# Shaping a minibinder against a Sel1 repeat protein

The target is a Sel1 repeat family protein, or possibly one domain of it. Its site is mostly helical, with nonpolar and aromatic side chains alongside polar ones and a few loop residues.

Target sequence: MARFEINNAEHAGMGPQTITSDVFFQMGINHSIGRGVPADMVAAHMWFNLAAAQGNREAIRYRQEISQEMSASEIAEAQRHAREWLYRH

The starting minibinder, 89 residues long: MPLTPKEKADKEIEKFVEKVKKDIGKKNAEELKGALKFAFGYAAEKKDLSLMEVVREVALESLKKVDKKEFSEALDKVYEEYKEYLESQ

A model of the two together, with the target as the first chain:
């Protein structure tokens, strides 16, 4: 399988955050601290996963931090939610 | 055949993205389209109006540097269509 080339325009995630990754990242932050929504670490982890997939390096760090407060079943649930949305949409 | 509530809401996102495309570029616009369909859809599937308002505010903040009244108005139309999708479930 050919290597995925990330260094072109998609490398924008290595510089300033893309608009898309920032949307996901901010949703993650809001759920991790309960801003405008009840705090929900499963939801926060899901949003950080989506942001990280878009190249948001801060989302990788925040995901790691909240994972320390989550059970393995909660982390699996967050991953399942992200997969379900991606396959439905 | 008439569009489902979800299809109507997704088409409104496409209209919104076309309005912002000139200011954020074609690639960013396509990525934003996907992110907003996902985030608004997630809130609608959860039947969580407060979360939907958070998605709206996050989208506005992510576009703050282009600060045009027409973008906030177009996003309000997106919000209203996703609210109808939310209510249809």
């Amino acid at each position: 399988m050919a290597r995925f080339e990330i260094n072109n325009a998609e490398h924008a995630g290595m510089g300033p955050q893309t608009i898309t990754s920032d949307v996901f990242f901010q949703m993650g932050i809001n759920h991790s601290i309960g801003r405008g929504v009840p705090a929900d670490m499963v939801a926060a982890h899901m949003w950080f996963n989506l942001a990280a997939a878009q190249g948001n390096r801060e989302a990788i760090r925040y995901r790691q931090e909240i994972s320390q407060e989550m059970s393995a079943s909660e982390i699996a649930e967050a991953q399942r939610h992200a997969r379900e949305w991606l396959y439905r949409h | 055949m008439p569009l489902t509530p979800k299809e109507k809401a997704d088409k409104e996102i496409e209209k919104f993205v076309e309005k912002v495309k000139k200011d954020i570029g074609k690639k960013n616009a396509e990525e934003l389209k996907g992110a907003l369909k996902f985030a608004f859809g997630y809130a609608a599937e959860k039947k969580d109006l407060s979360l939907m308002e958070v998605v709206r505010e996050v989208a506005l903040e992510s576009l703050k540097k282009v600060d045009k009244k027409e973008f906030s108005e177009a996003l309000d139309k997106v919000y209203e269509e996703y609210k109808e999708y939310l209510e249809s479930q």

The binder meets the site mainly through helices 2 and 3. All structures and binding effects described here are computed predictions, and none has been measured. Each design is made from, and compared with, the best one so far, called the working design.

## Helix 3 and the target's Met27

What's the likely effect of Leu51→Ala with Val54→Asn? Likely a gain in binding, and both mutations enter the working design. Leu51 rests on the target's Val37, whereas alanine only grazes Met27, His31 and Val37. Asn54 gives up valine's contact with the target's Gly36 but stays against Met27, Asn30 and Val37, adding hydrogen bonds to Asn30 and the Arg35 backbone. An amide plausibly suits this partly polar patch, though neither mutation is tested alone.

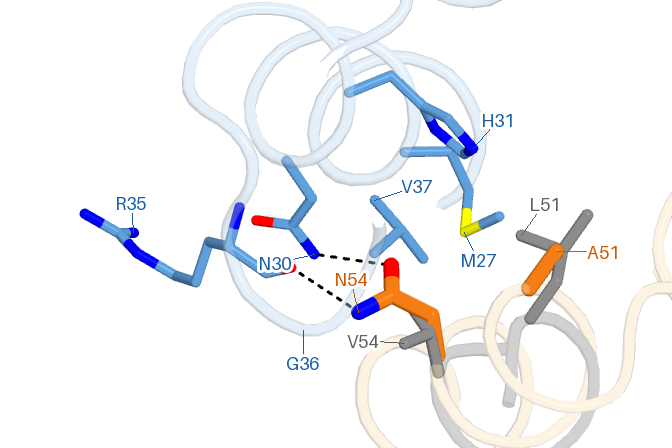
Val54→Asn and Leu51→Ala near the target's Met27, Asn30, Arg35 and Val37, with old side chains gray, new ones orange and target residues blue. Only one of the repeated predictions is pictured each time, with dashes for its possible hydrogen bonds; the text counts only contacts that most of the models share.

Is Val58→Tyr likely to make the binder stickier toward the target? No, likely far less sticky. Val58 nestles against the target's Val23, Gln26 and Met27; with tyrosine, the binder cannot be placed reliably. The ring is probably too large for the space.

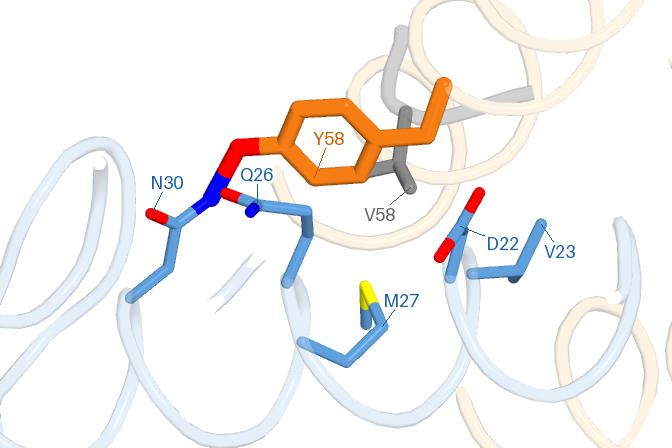
Val58→Tyr beside the target's Val23, Gln26 and Met27.

## Helix 2, from the target's tryptophans to Thr20

Would you keep or drop the design with Phe38→Leu and Ala39→Glu? Drop it; predicted binding suffers badly. On helix 2, Phe38 lies against the target's Met46, Trp47, Leu50 and Trp85, and Ala39 touches Trp47. No dependable complex emerges for the mutant. Losing the ring, bringing a charge to a nonpolar surface, or both could be responsible.

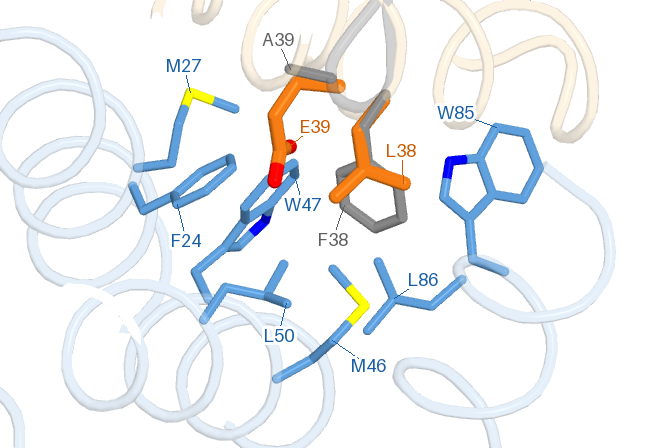
Phe38→Leu and Ala39→Glu, overlaid on the earlier pose, near the target's Met46, Trp47, Leu50 and Trp85.

What's the likely effect of Phe38→Arg with Val58→Asn? Likely a large loss in binding. Phe38's contact with the target's tryptophans and Val58's with its Val23 and Met27 are both nonpolar, and polar replacements are costly to bury. That may explain the loss, but the new arrangement is too uncertain to read.

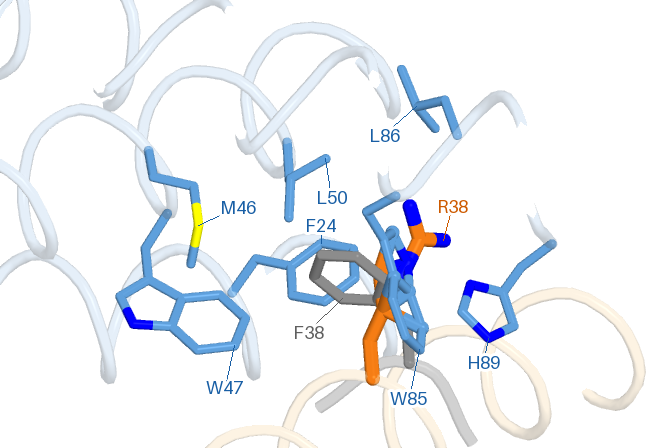
Phe38→Arg among the target's Met46, Trp47, Leu50 and Trp85.

Is Glu31→Asp likely to make the binder stickier? Yes, likely stickier, so Asp31 joins the working design. This helix 2 residue keeps its negative charge and its backbone hydrogen bond to the target's Thr20. The contacts do not explain the gain.

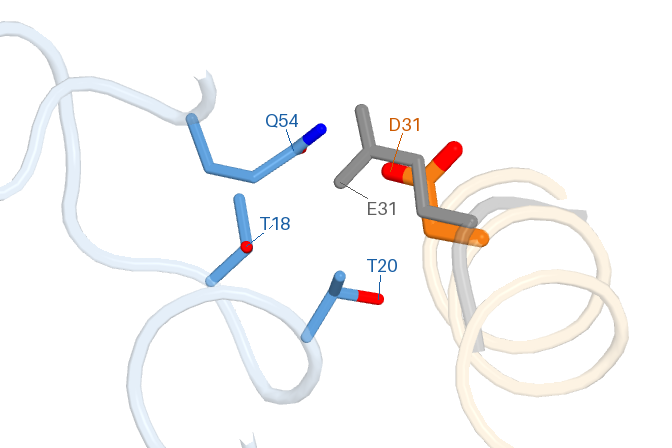
Glu31→Asp near the target's Thr18, Thr20 and Gln54.

Would you keep or drop the design with Leu3→Glu and Phe38→Arg? Drop it; modelled binding weakens. Binder position 3, in a loop, has no lasting target contact in either form. Arg38 retains the target's Trp85 but trades Met46, Trp47 and Leu50 for Phe24 and His89, while the binder's Tyr42 also picks up Trp85. The lost nonpolar packing is the likelier cause, although the mutations come together.

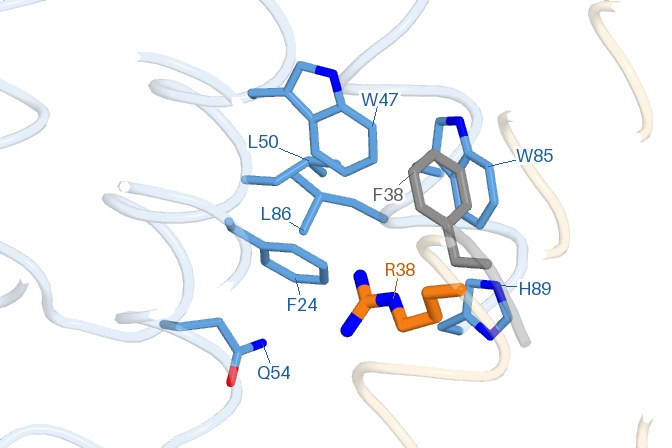
Phe38→Arg with the target's Phe24, Trp47, Trp85 and His89.

What's the likely effect of Ala35→Trp? Likely a steep loss in binding. Ala35, on helix 2, sits against the target's Thr20 and Phe24, and tryptophan reaches Val23 as well. The binder's Gly34 gains a backbone hydrogen bond to the target's His89, and its Tyr42 meets His81. However, binder residues Ile24 and Leu32 leave the target's Ile19, and Val55 leaves Met27, suggesting that the bulky ring pries other contacts apart.

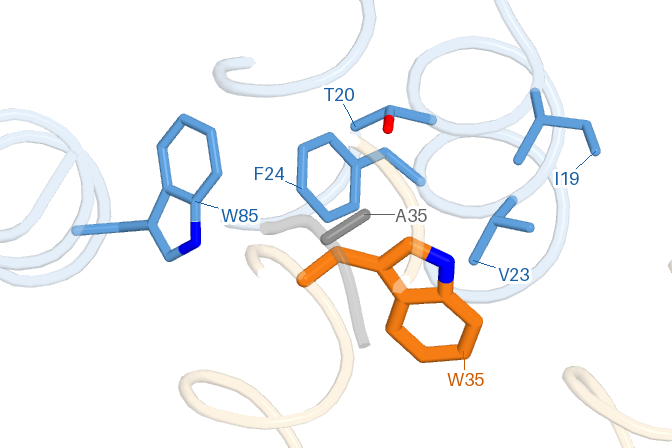
Ala35→Trp beside the target's Ile19, Thr20, Val23 and Phe24.

Is Tyr42→Met likely to make the binder stickier? No, likely about unchanged, and the working design retains tyrosine. Tyr42, on helix 2, leans on the target's Met46; methionine does too, and adds Trp47. A flexible nonpolar chain seems able to stand in for the ring.

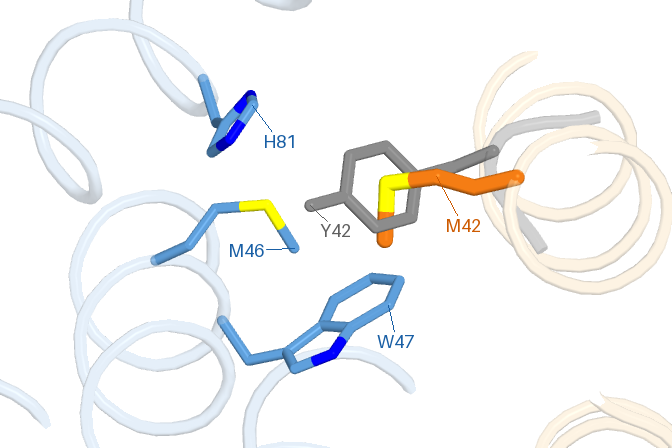
Tyr42→Met near the target's Met46, Trp47 and His81.

## Across the face of helices 2 and 3

Would you keep or drop the design with Ala39→Ile and Asn54→Asp? Drop it; expected binding falls sharply. Ile39 adds the target's Val23, Phe24 and Met27 to alanine's Trp47 contact. Asp54 still hydrogen-bonds to the target's Asn30 but loses Met27 and the bond to the Arg35 backbone. Isoleucine may crowd the interface, and aspartate's charged side chain cannot donate hydrogen bonds as an amide can. Either could matter.

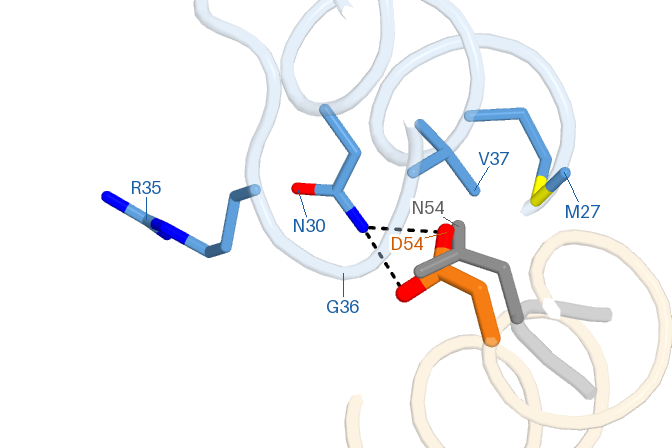
Asn54→Asp beside the target's Met27, Asn30, Arg35 and Val37.

What's the likely effect of Lys46→Leu with Leu63→Phe? Likely a large loss in binding. Lys46, on helix 2, only brushes the target's His81, as Leu63, on helix 3, does its Ile19. The mutant has no trustworthy placement, and such light contacts leave the size of the loss unexplained.

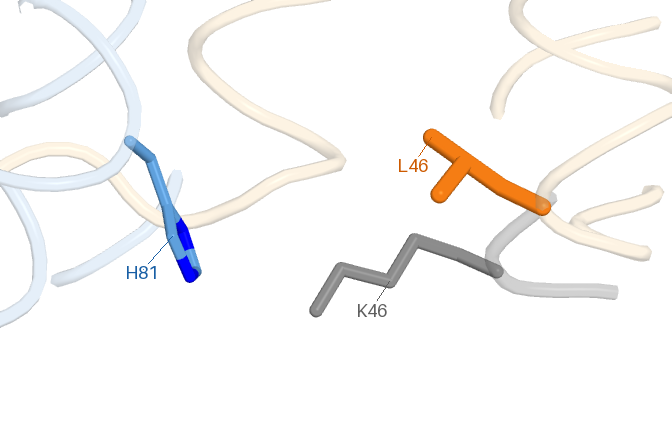
Lys46→Leu, overlaid on the earlier pose, near the target's His81.

Is Tyr42→Thr likely to make the binder stickier? No, likely less sticky. Threonine loses tyrosine's contact with the target's Met46, perhaps because it is too short, and the binder shifts. The target's Thr20 exchanges binder partners Asp31 and Ala35 for a backbone hydrogen bond with Asn28 and packing with Leu32. Asp31 bonds instead to the target's Gln54, and the binder's Phe38 slips off Leu50.

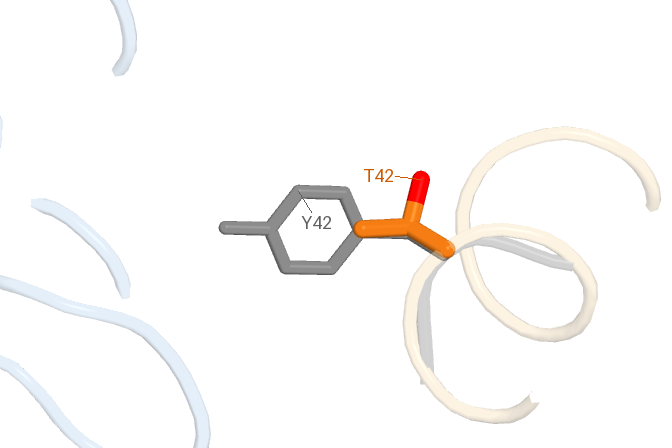
Tyr42→Thr, with the old binder overlaid on the new pose and no target residue near enough to draw.

Would you keep or drop the design with Tyr42→Phe and Glu57→Lys? Keep it; predicted binding improves, and both mutations pass into the working design. Phe42 holds on to the target's Met46 and adds His81, so shedding the hydroxyl may let the ring settle better. Binder position 57, on helix 3, makes no persistent target contact before or after, but its charge reversal could still contribute.

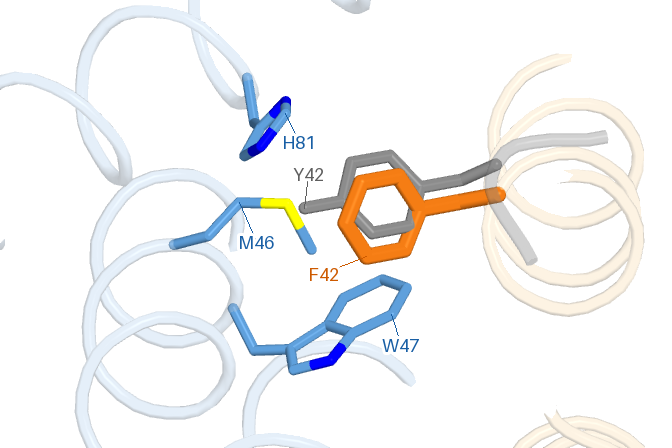
Tyr42→Phe near the target's Met46, Trp47 and His81.

What's the likely effect of Phe38→Arg with Asn54→Glu? Likely a severe loss in binding, with no credible bound arrangement. One charge replaces the ring lying on the target's tryptophans, and another replaces the amide bonded to its Asn30 and Arg35. Both patches may be disrupted.

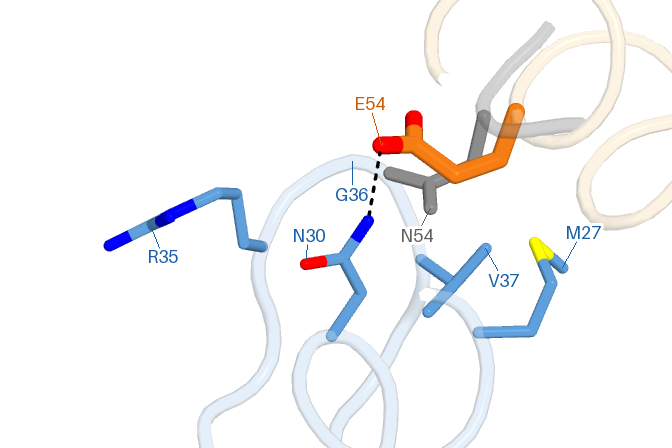
Asn54→Glu beside the target's Met27, Asn30, Arg35 and Val37.

## Around the target's Ile19, Thr20 and Asp22

Is Ala35→Ile likely to make the binder stickier? No, likely much less sticky. Like tryptophan, isoleucine adds the target's Val23 to Thr20 and Phe24. Meanwhile the binder's Leu32 loses its backbone hydrogen bond to Thr20, and its Phe38 swaps the target's Met46 for His89. Both replacements suggest that close approach needs a small residue here.

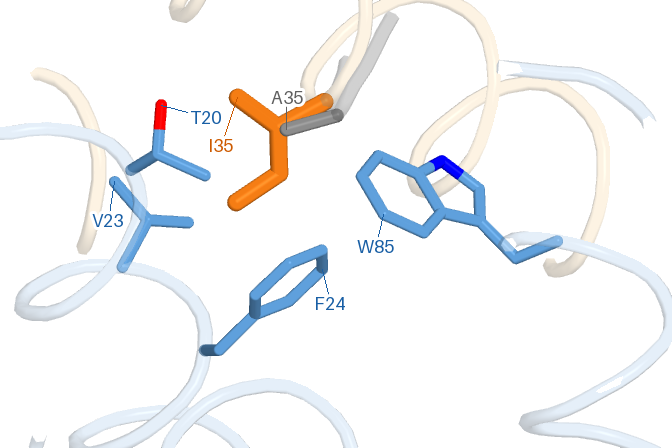
Ala35→Ile beside the target's Thr20, Val23 and Phe24.

Would you keep or drop the design with Asp31→Glu and Val66→Asp? Keep it; computed binding improves, making this the working design. Position 31 regains its original glutamate, with the backbone hydrogen bond to the target's Thr20 intact. In a binder loop, Val66 touches the target's Ile19, while Asp66 has no stable partner on the target. Since Glu31→Asp alone is favored earlier, Asp66 may be the helpful mutation, but the contacts do not show why.

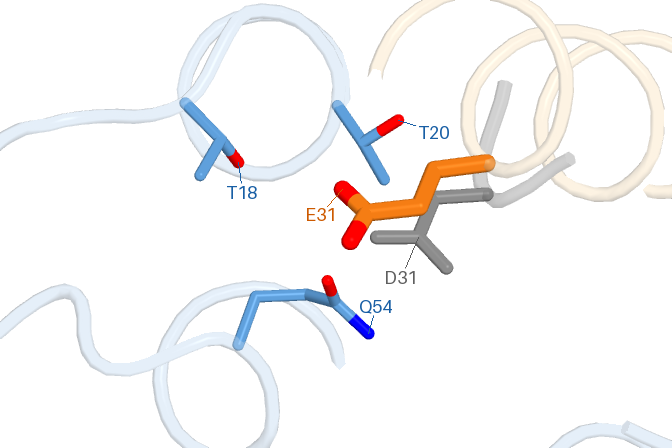
Asp31→Glu near the target's Thr18, Thr20 and Gln54.

What's the likely effect of Phe42→Asn with Ser62→Lys? Likely a major loss in binding. Where Phe42 presses on the target's Met46 and His81, asparagine only skims Met46 and Trp47. On helix 3, Lys62 lies against the target's Asp22 and Val23 but lacks serine's hydrogen bond to Asp22, despite the opposite charges. Either lost interaction could account for the result.

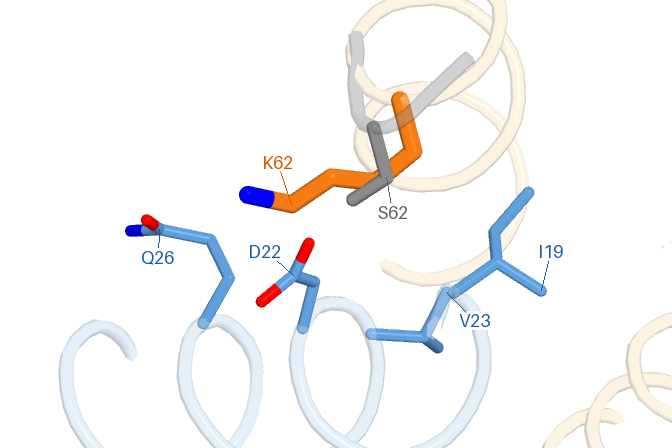
Ser62→Lys near the target's Ile19, Asp22, Val23 and Gln26.

## The whole interface

The best design overall carries Tyr42→Phe, Leu51→Ala, Val54→Asn, Glu57→Lys and Val66→Asp. It is predicted to bind far better than the start, through a confidently modelled interface.

Its sequence: MPLTPKEKADKEIEKFVEKVKKDIGKKNAEELKGALKFAFGFAAEKKDLSAMENVRKVALESLKKDDKKEFSEALDKVYEEYKEYLESQ

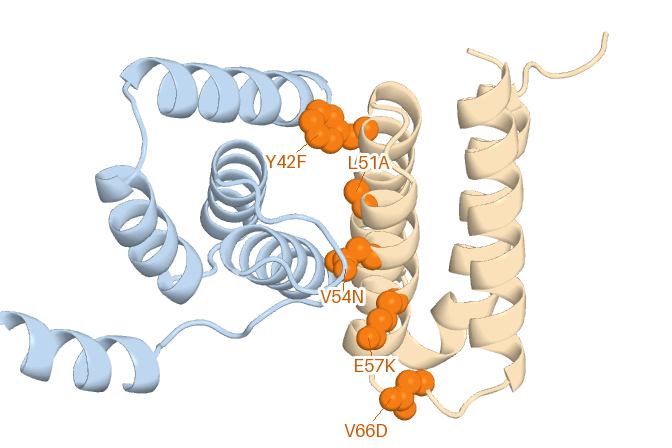
The final complex, with the target pale blue, the binder pale orange and side chains that differ from the start as orange spheres.

On binder helix 2, the predictions favor phenylalanine at 38 against the target's Met46, Trp47, Leu50 and Trp85, and a sizeable, mostly nonpolar residue at 42, with phenylalanine in the best design. They favor alanine at 35 and, less certainly, at 39. Binder residues 31 and 32 supply backbone hydrogen bonds to the target's Thr20, while Ile24, Leu32 and Leu63 cover its Ile19.

On helix 3, they favor asparagine at 54, bonded to the target's Asn30 and Arg35 backbone, compact valine at 58, and serine at 62, bonded to its Asp22. The evidence for 38, 39, 54 and 62 comes only from paired mutations.

The predictions argue against bulk at 35 or 58, charge at 38, 39 or 54, and short polar residues at 42. A side chain that touches more of this target offers no assured benefit, especially if it displaces contacts elsewhere.